# Nanobody substitutions against a PDZ domain-containing protein

The target is a PDZ domain-containing protein from Percomorphaceae.

Target sequence: MSKVIQKKNHWITKVNECTLVPDACGELNVELRGGAENGEFPYVGHVGEDLLLQDGKLCEGELLLEVDGLAVPGLPLYDISALVKFCNGPIRMRTVRQG

Starting nanobody, numbered sequentially along the chain: QVQLQESGGGLVQSGGSLRLSCAASRNIGSFGREGWYRQAPGNQRELVASIFSDGSIEYVDSVKGRFTISRDIAENTVYLQMNSLNPEDTAVYYCKGILREDYRPAPYWGKGTQVTVSS

Structure prediction before any mutation:
Amino acid sequence: MSKVIQKKNHWITKVNECTLVPDACGELNVELRGGAENGEFPYVGHVGEDLLLQDGKLCEGELLLEVDGLAVPGLPLYDISALVKFCNGPIRMRTVRQG
Amino acid sequence: QVQLQESGGGLVQSGGSLRLSCAASRNIGSFGREGWYRQAPGNQRELVASIFSDGSIEYVDSVKGRFTISRDIAENTVYLQMNSLNPEDTAVYYCKGILREDYRPAPYWGKGTQVTVSS
């Protein structure tokens, strides 16, 4: 008789919300990665030292769910980047940590 | 494409009230955020208030308690009720939305409406 190996996965998923402020040059100082053209869910890459947070927090590796109330899963990265550029001033993002 | 049209601006005495409207030519439920911005002479355009697709609302500190943003989805209109106005509120007020259509986001601005608050 073969042994059954039990694996226990315990996931607690909490949507994270933050507000980013572009710098004087209009840059958020955070890299976005993934996107539909790469066959990936969009996610947060490198978080620059100059990131300005008005509220909340943002960590590398978080999955990107919304930018300014618009759902971004399924979008190519270049459209997500364009959306960020169109937001003029503080930008609300919703993310979730990968388990 | 999408057109945004502001109305309701005018001249008002300090302490008075105005109600601004932003009528959209399309369903406003398609915007992730619809915001009111203002630009006083010599200043950059600044965000004043936002209403997001989920109904949540944000204000800048200088207008909290005095301004109220709301929307009427059936009429495709976003409102800004401005109470207790003071001369520092004098500006051209613009509404803005970002619409995603066929996976292509694009920003839309109204042409602006002047609000002048006399002392």

All structures and binding effects described here come from computation rather than measurement.

## Step 1: Ser30→Phe and Arg100→Asn

The Ser30→Phe, Arg100→Asn variant is predicted to bind more weakly than the baseline, the best design so far. In the binder's CDR1, Ser30 only grazes target Leu70. In CDR3, Arg100 hydrogen-bonds to the backbone of target Ala71 and lies against Leu75. Asparagine may be too short and polar to cover that leucine, but the variant has no reliable pose to check. Neither substitution is kept.

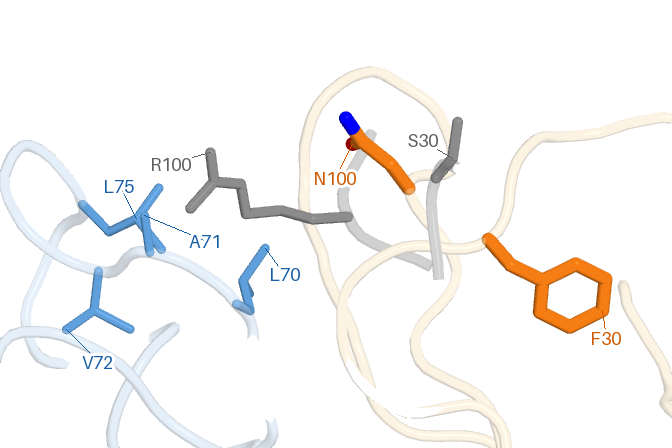
Arg100→Asn and Ser30→Phe near target Leu70, Ala71 and Leu75, with old side chains gray, new ones orange and target residues blue. These views use one predicted model apiece and draw its polar contacts as dashes; the text follows the consensus of the predictions, so the two can differ.

## Step 2: Gly32→Gln, Phe52→Trp and Tyr103→Asp

With Gly32→Gln, Phe52→Trp and Tyr103→Asp, predicted affinity appears far below the baseline's. The binder's Phe52, in CDR2, rests on target Asp68 and Arg92, while Gly32 skims target residues 68–70 and Tyr103 skims Leu75 and Asp79. Added bulk or repulsion from Asp79 could be responsible, but no dependable pose emerges. The baseline stands.

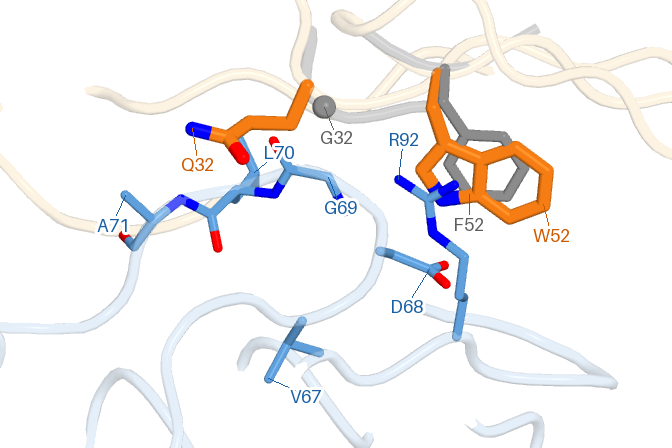
Phe52→Trp and Gly32→Gln, overlaid on the earlier pose, near target Asp68, Gly69, Leu70 and Arg92.

## Step 3: Arg33→His, Phe52→Leu and Asp54→Met

Here Arg33→His, Phe52→Leu and Asp54→Met sharply lower predicted binding. In the baseline, binder Arg33 forms a salt bridge with target Asp68, and binder Asp54 pairs with target Arg92 and Arg94. The variant's placement is uncertain, but giving up these complementary charges along with an aromatic ring is a plausible cause. All three are discarded.

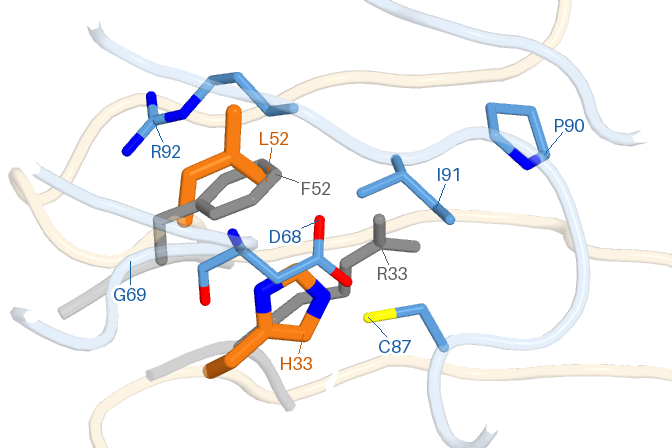
Arg33→His and Phe52→Leu, overlaid on the earlier pose, near target Asp68, Pro90 and Arg92.

## Step 4: Pro105→Ala

Under Pro105→Ala, the computed affinity falls steeply. The binder's Pro105 sits against Asp79 and Leu83 on a target helix. Proline restricts the backbone, so alanine may loosen CDR3 in this sequence, though no trustworthy pose is available to show it. Proline stays in the baseline.

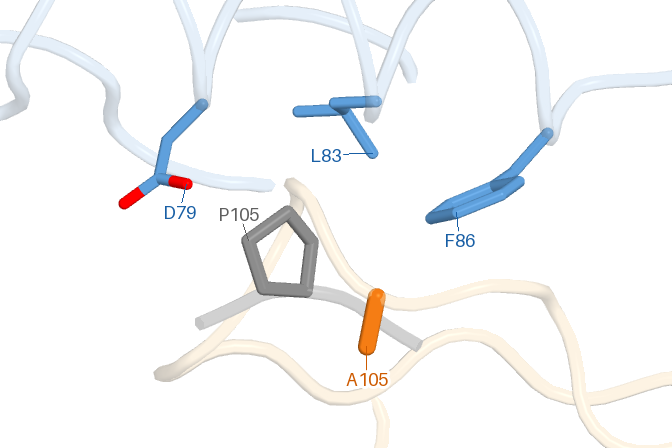
Pro105→Ala, overlaid on the earlier pose, beside target Asp79, Leu83 and Phe86.

## Step 5: Arg104→Phe

Arg104→Phe gives what is predicted to be a much poorer binder than the baseline. The binder's Arg104 only brushes target Tyr78 and Asp79, and the variant cannot be placed reliably, so the contacts do not explain so large a loss. A positive charge near Asp79 may matter even without close contact. Arginine is retained.

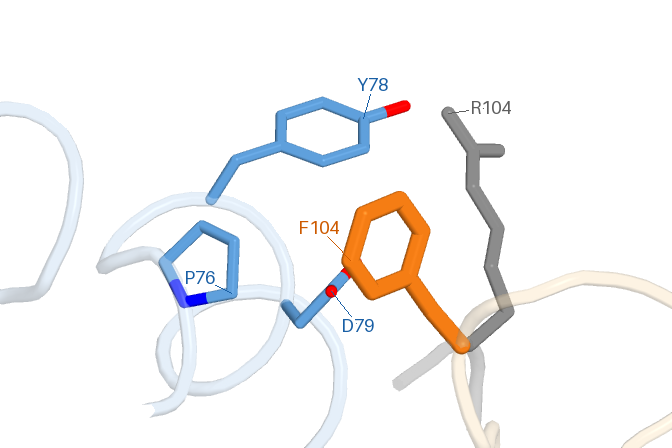
Arg104→Phe beside target Pro76, Tyr78 and Asp79.

## Step 6: Phe52→Tyr, Glu58→Gln and Pro107→Met

The Phe52→Tyr, Glu58→Gln, Pro107→Met variant is predicted to bind more strongly than the baseline. Binder Tyr52 keeps the ring on target Asp68 and Arg92, reaches Gly69 and adds a hydrogen bond to the Arg92 backbone. Binder Gln58 hydrogen-bonds to target Gln54, whereas the glutamate made only glancing contacts.

Met107 gives up the proline's contact with target Phe86 and finds no steady partner in this model. The new hydrogen bonds may outweigh that loss, but no single substitution can take the credit. All three enter the baseline.

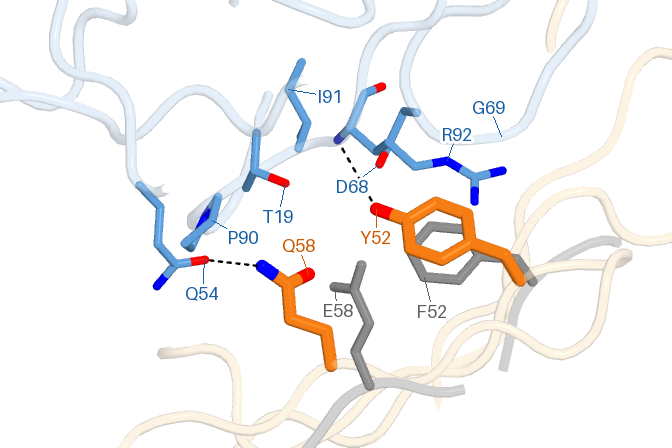
Phe52→Tyr and Glu58→Gln near target Gln54, Asp68, Gly69 and Arg92.

## Step 7: Ile98→Pro and Arg104→Leu

With Ile98→Pro and Arg104→Leu, modelled affinity seems far lower than the baseline's. Binder Ile98 lies against target Leu70, whereas proline makes no lasting contact, and Leu104 stays as peripheral as the arginine was. Binder Arg100 also loses its hold on target Ala71, Pro73 and Leu75, suggesting that CDR3 has shifted. New CDR1 contacts evidently fail to compensate, and both substitutions are dropped.

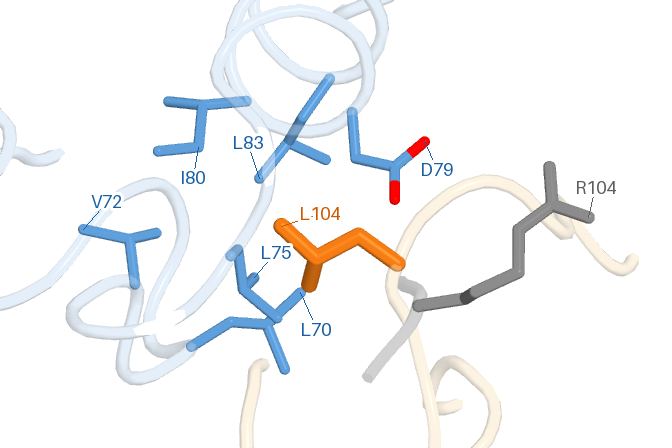
Arg104→Leu near target Leu75, Asp79 and Leu83.

## Step 8: Ser56→Pro and Tyr103→Asn

Here Ser56→Pro and Tyr103→Asn raise predicted binding. Binder Pro56 gives up the serine's hydrogen bond to target Arg92, and Asn103, like the tyrosine, only skims target Leu75, Pro76 and Asp79. Target Asn88 trades a hydrogen bond with binder Lys96 for a backbone one with framework Leu47. These contacts do not clearly explain the gain, which may reflect loop shape. Both substitutions are carried forward.

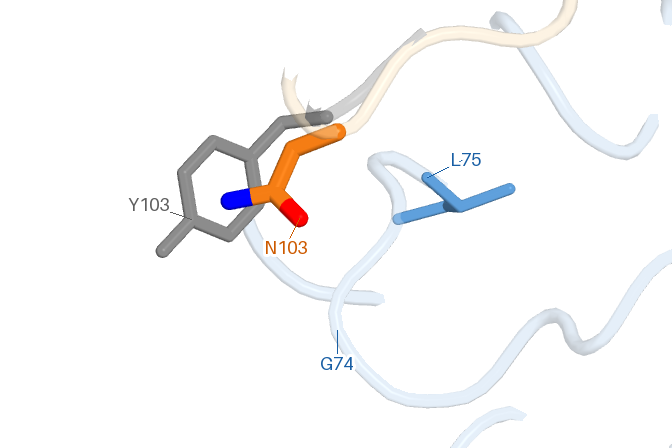
Tyr103→Asn near target Gly74 and Leu75.

## Step 9: Gly32→Asp and Pro105→Glu

Under Gly32→Asp and Pro105→Glu, predicted affinity drops a long way. Binder Gly32 borders target Gly69 and Leu70, and Pro105 nestles against target Leu75, Asp79 and Leu83. The variant has no credible pose, but both new carboxylates would probably lie near leucines and close to target Asp68 or Asp79, which is poor company for a negative charge. The baseline is unchanged.

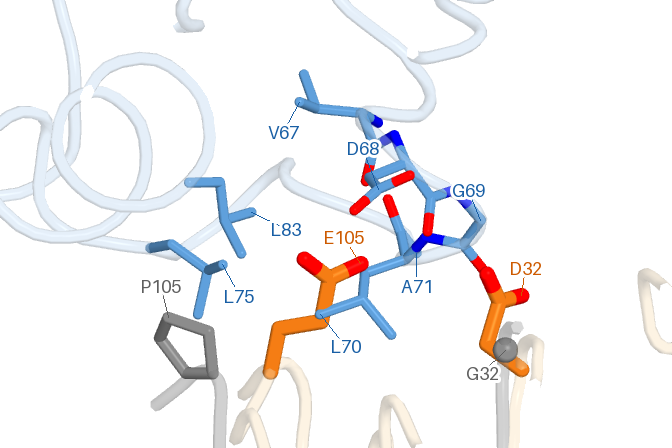
Pro105→Glu and Gly32→Asp, overlaid on the earlier pose, near target Asp68, Leu70, Leu75 and Leu83.

## Step 10: Pro105→Ala

Pro105→Ala in the current binder is predicted to make a better binder than the baseline. Alanine still touches target Asp79 and Leu83, and its backbone now hydrogen-bonds to Asp79, plausibly through the amide hydrogen that proline lacks. Binder Arg104 also settles against target Pro76.

The same substitution fared very badly in step 4. Its effect therefore depends on the intervening changes, perhaps the nearby Asn103 and Met107. Ala105 joins the baseline.

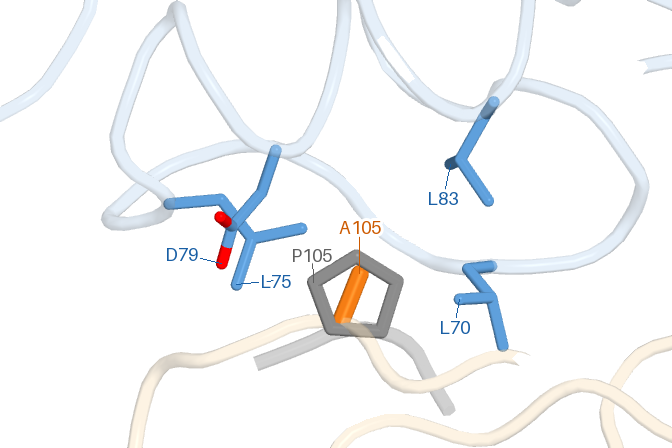
Pro105→Ala beside target Leu75, Asp79 and Leu83.

## Step 11: Arg100→Lys and Ala105→Leu

The Arg100→Lys, Ala105→Leu variant is expected to be a weaker binder than the baseline. Binder Lys100 keeps the contacts with target Ala71 and Leu75 but loses the hydrogen bond to the Pro73 backbone. Leu105 retains alanine's contacts, yet binder Lys96 and Met107, which by now both engage target Phe86, let go of it. The larger leucine may nudge CDR3 off the helix, although the two effects cannot be separated. Neither is adopted.

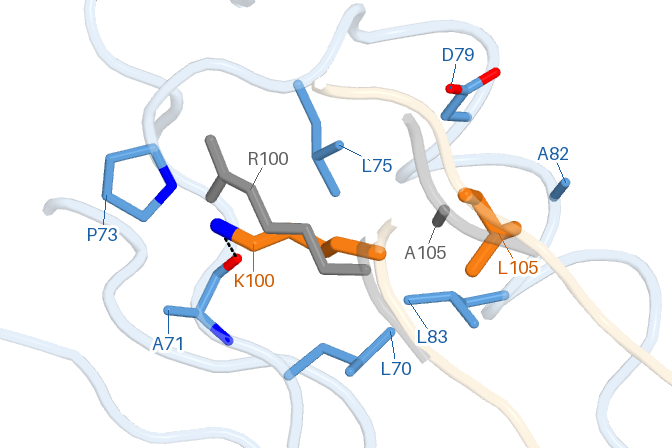
Arg100→Lys and Ala105→Leu near target Ala71, Pro73, Leu75, Asp79 and Leu83.

## Step 12: Tyr52→Phe and Leu99→Phe

With Tyr52→Phe and Leu99→Phe, computed affinity appears about the same as the baseline's. Binder Phe52 loses the hydrogen bond to the target Arg92 backbone but still covers Asp68 and Arg92. Position 99 scarcely reaches target Leu70 with either side chain. With other hydrogen bonds both gained and lost, the result suggests that the ring at 52 matters more than its hydroxyl. The baseline keeps Tyr52 and Leu99.

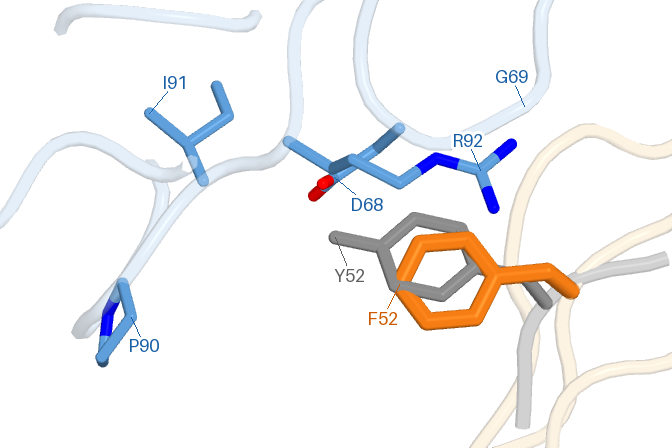
Tyr52→Phe beside target Asp68, Gly69 and Arg92.

## Step 13: Tyr52→Ser and Asp54→Gln

Here Tyr52→Ser and Asp54→Gln greatly reduce predicted binding. Neither new binder residue holds a steady contact, so the ring's packing on target Asp68, Gly69 and Arg92 disappears together with the salt bridges to Arg92 and Arg94. Serine is presumably too small, and glutamine lacks the charge, to anchor CDR2 here. Both are rejected.

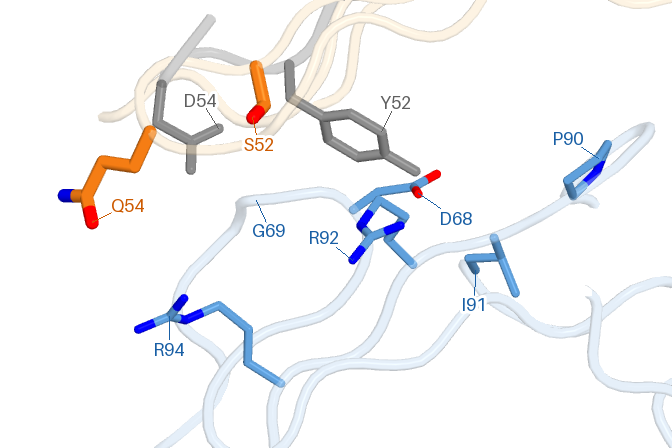
Tyr52→Ser and Asp54→Gln near target Asp68, Gly69, Arg92 and Arg94.

## Step 14: Lys96→Ile

Under Lys96→Ile, the modelled affinity moves downward. Binder Lys96 hydrogen-bonds to the backbone of target Phe86 at the end of the helix, whereas isoleucine can only lean against that residue. Framework Tyr37 and Leu47 also lose their contacts with target Asn88. This site seems to prefer a hydrogen-bond donor to nonpolar packing, and lysine stays.

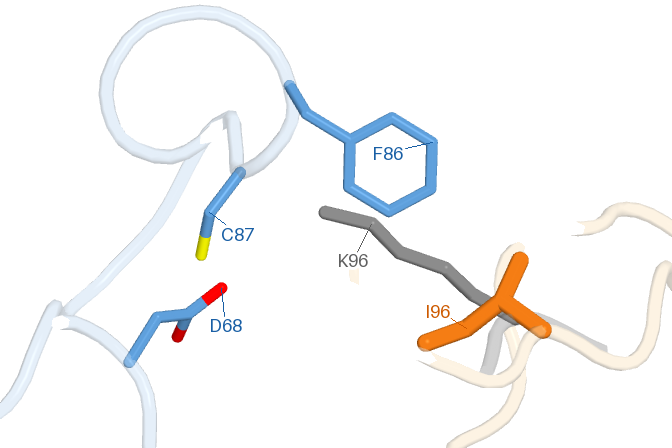
Lys96→Ile near target Asp68, Phe86 and Cys87.

## Step 15: Asp54→Asn

Asp54→Asn yields a binder that is, by prediction, likely poorer than the baseline. Asparagine has nearly the shape of aspartate but no charge. The salt bridges to target Arg92 and Arg94 vanish, leaving only faint contact with target Glu17, Glu66 and Arg94. This single change points to the charge itself as valuable, and Asp54 remains.

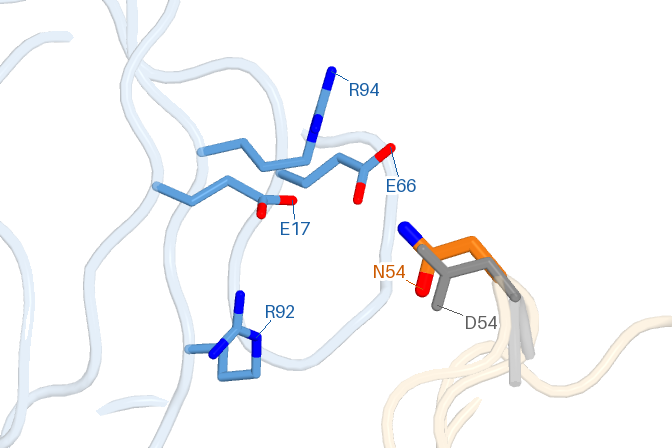
Asp54→Asn among target Glu17, Glu66, Arg92 and Arg94.

## Step 16: Ile98→Arg

The Ile98→Arg variant is predicted to bind about as well as the baseline. Arginine preserves the packing on target Asp68 and Leu70 and adds a salt bridge to Asp68. Binder Ala105, however, loses its packing on target Asp79 and Leu83, which may cancel the gain. Ile98 is kept.

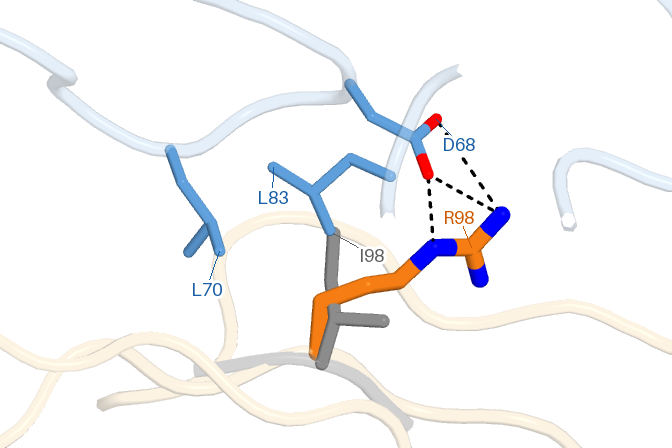
Ile98→Arg near target Asp68, Leu70 and Leu83.

## Step 17: Arg100→Ile

With Arg100→Ile, predicted affinity seems much the same as the baseline's. Isoleucine cannot make arginine's hydrogen bonds to the backbone of target Ala71 and Pro73, but it covers Leu70 as well as Leu75. Nonpolar contact apparently can replace those bonds. The baseline retains Arg100.

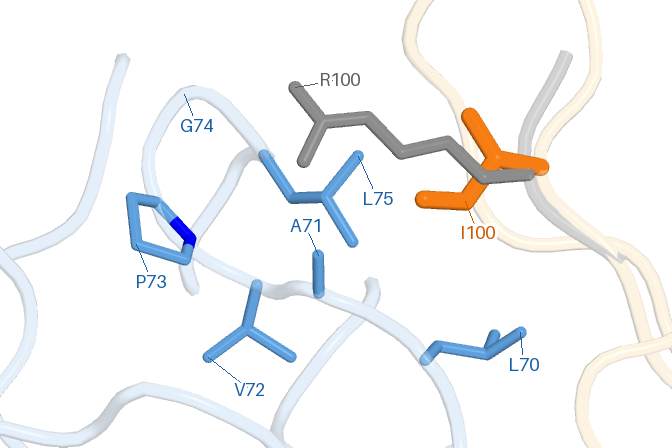
Arg100→Ile beside target Leu70, Ala71, Pro73 and Leu75.

## The final design and the target's preferences

The best design overall is the one from step 10, carrying Phe52→Tyr, Ser56→Pro, Glu58→Gln, Tyr103→Asn, Pro105→Ala and Pro107→Met. It is predicted to bind far better than the starting nanobody, with a confidently modelled interface.

Final sequence: QVQLQESGGGLVQSGGSLRLSCAASRNIGSFGREGWYRQAPGNQRELVASIYSDGPIQYVDSVKGRFTISRDIAENTVYLQMNSLNPEDTAVYYCKGILREDNRAAMYWGKGTQVTVSS

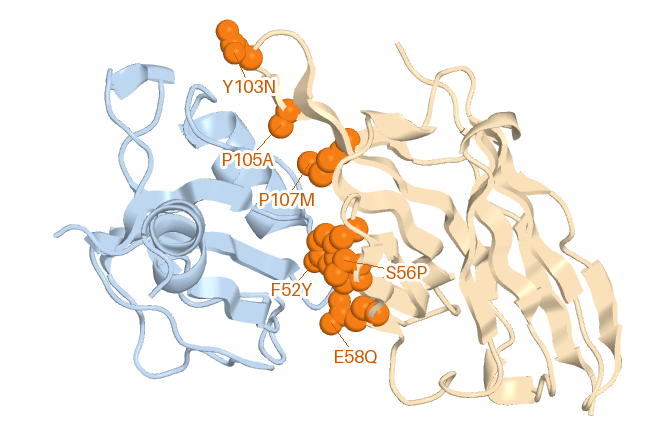
The final complex, with the target pale blue, the binder pale orange and side chains that differ from the start as orange spheres.

Around target Asp68, Arg92 and Arg94, the predictions favor complementary charges and an aromatic ring: binder Asp54 facing the arginines, and tyrosine or phenylalanine at 52. Binder Arg33 pairs with Asp68, though it is never changed alone. Near the target's Phe86 backbone they favor a donor, binder Lys96, while framework Tyr37 and Leu47 hold target Asn88.

Over target Leu70 and Leu75, they favor side chains with substantial hydrocarbon at binder positions 98 and 100, where isoleucine and arginine both serve. Along the target helix, they favor Arg104, which forms a salt bridge with Asp79 in the final model, and a small residue at 105. Alanine is preferred there only in the later sequence, where Met107 covers target Ala82, Leu83 and Phe86.

The predictions argue against neutralizing binder Asp54 or putting nonpolar residues at 96 or 104. With less certainty, because these changes come in combinations, they also disfavor losing the ring at 52, proline at 98, larger residues at 32 and bulky or acidic ones at 105.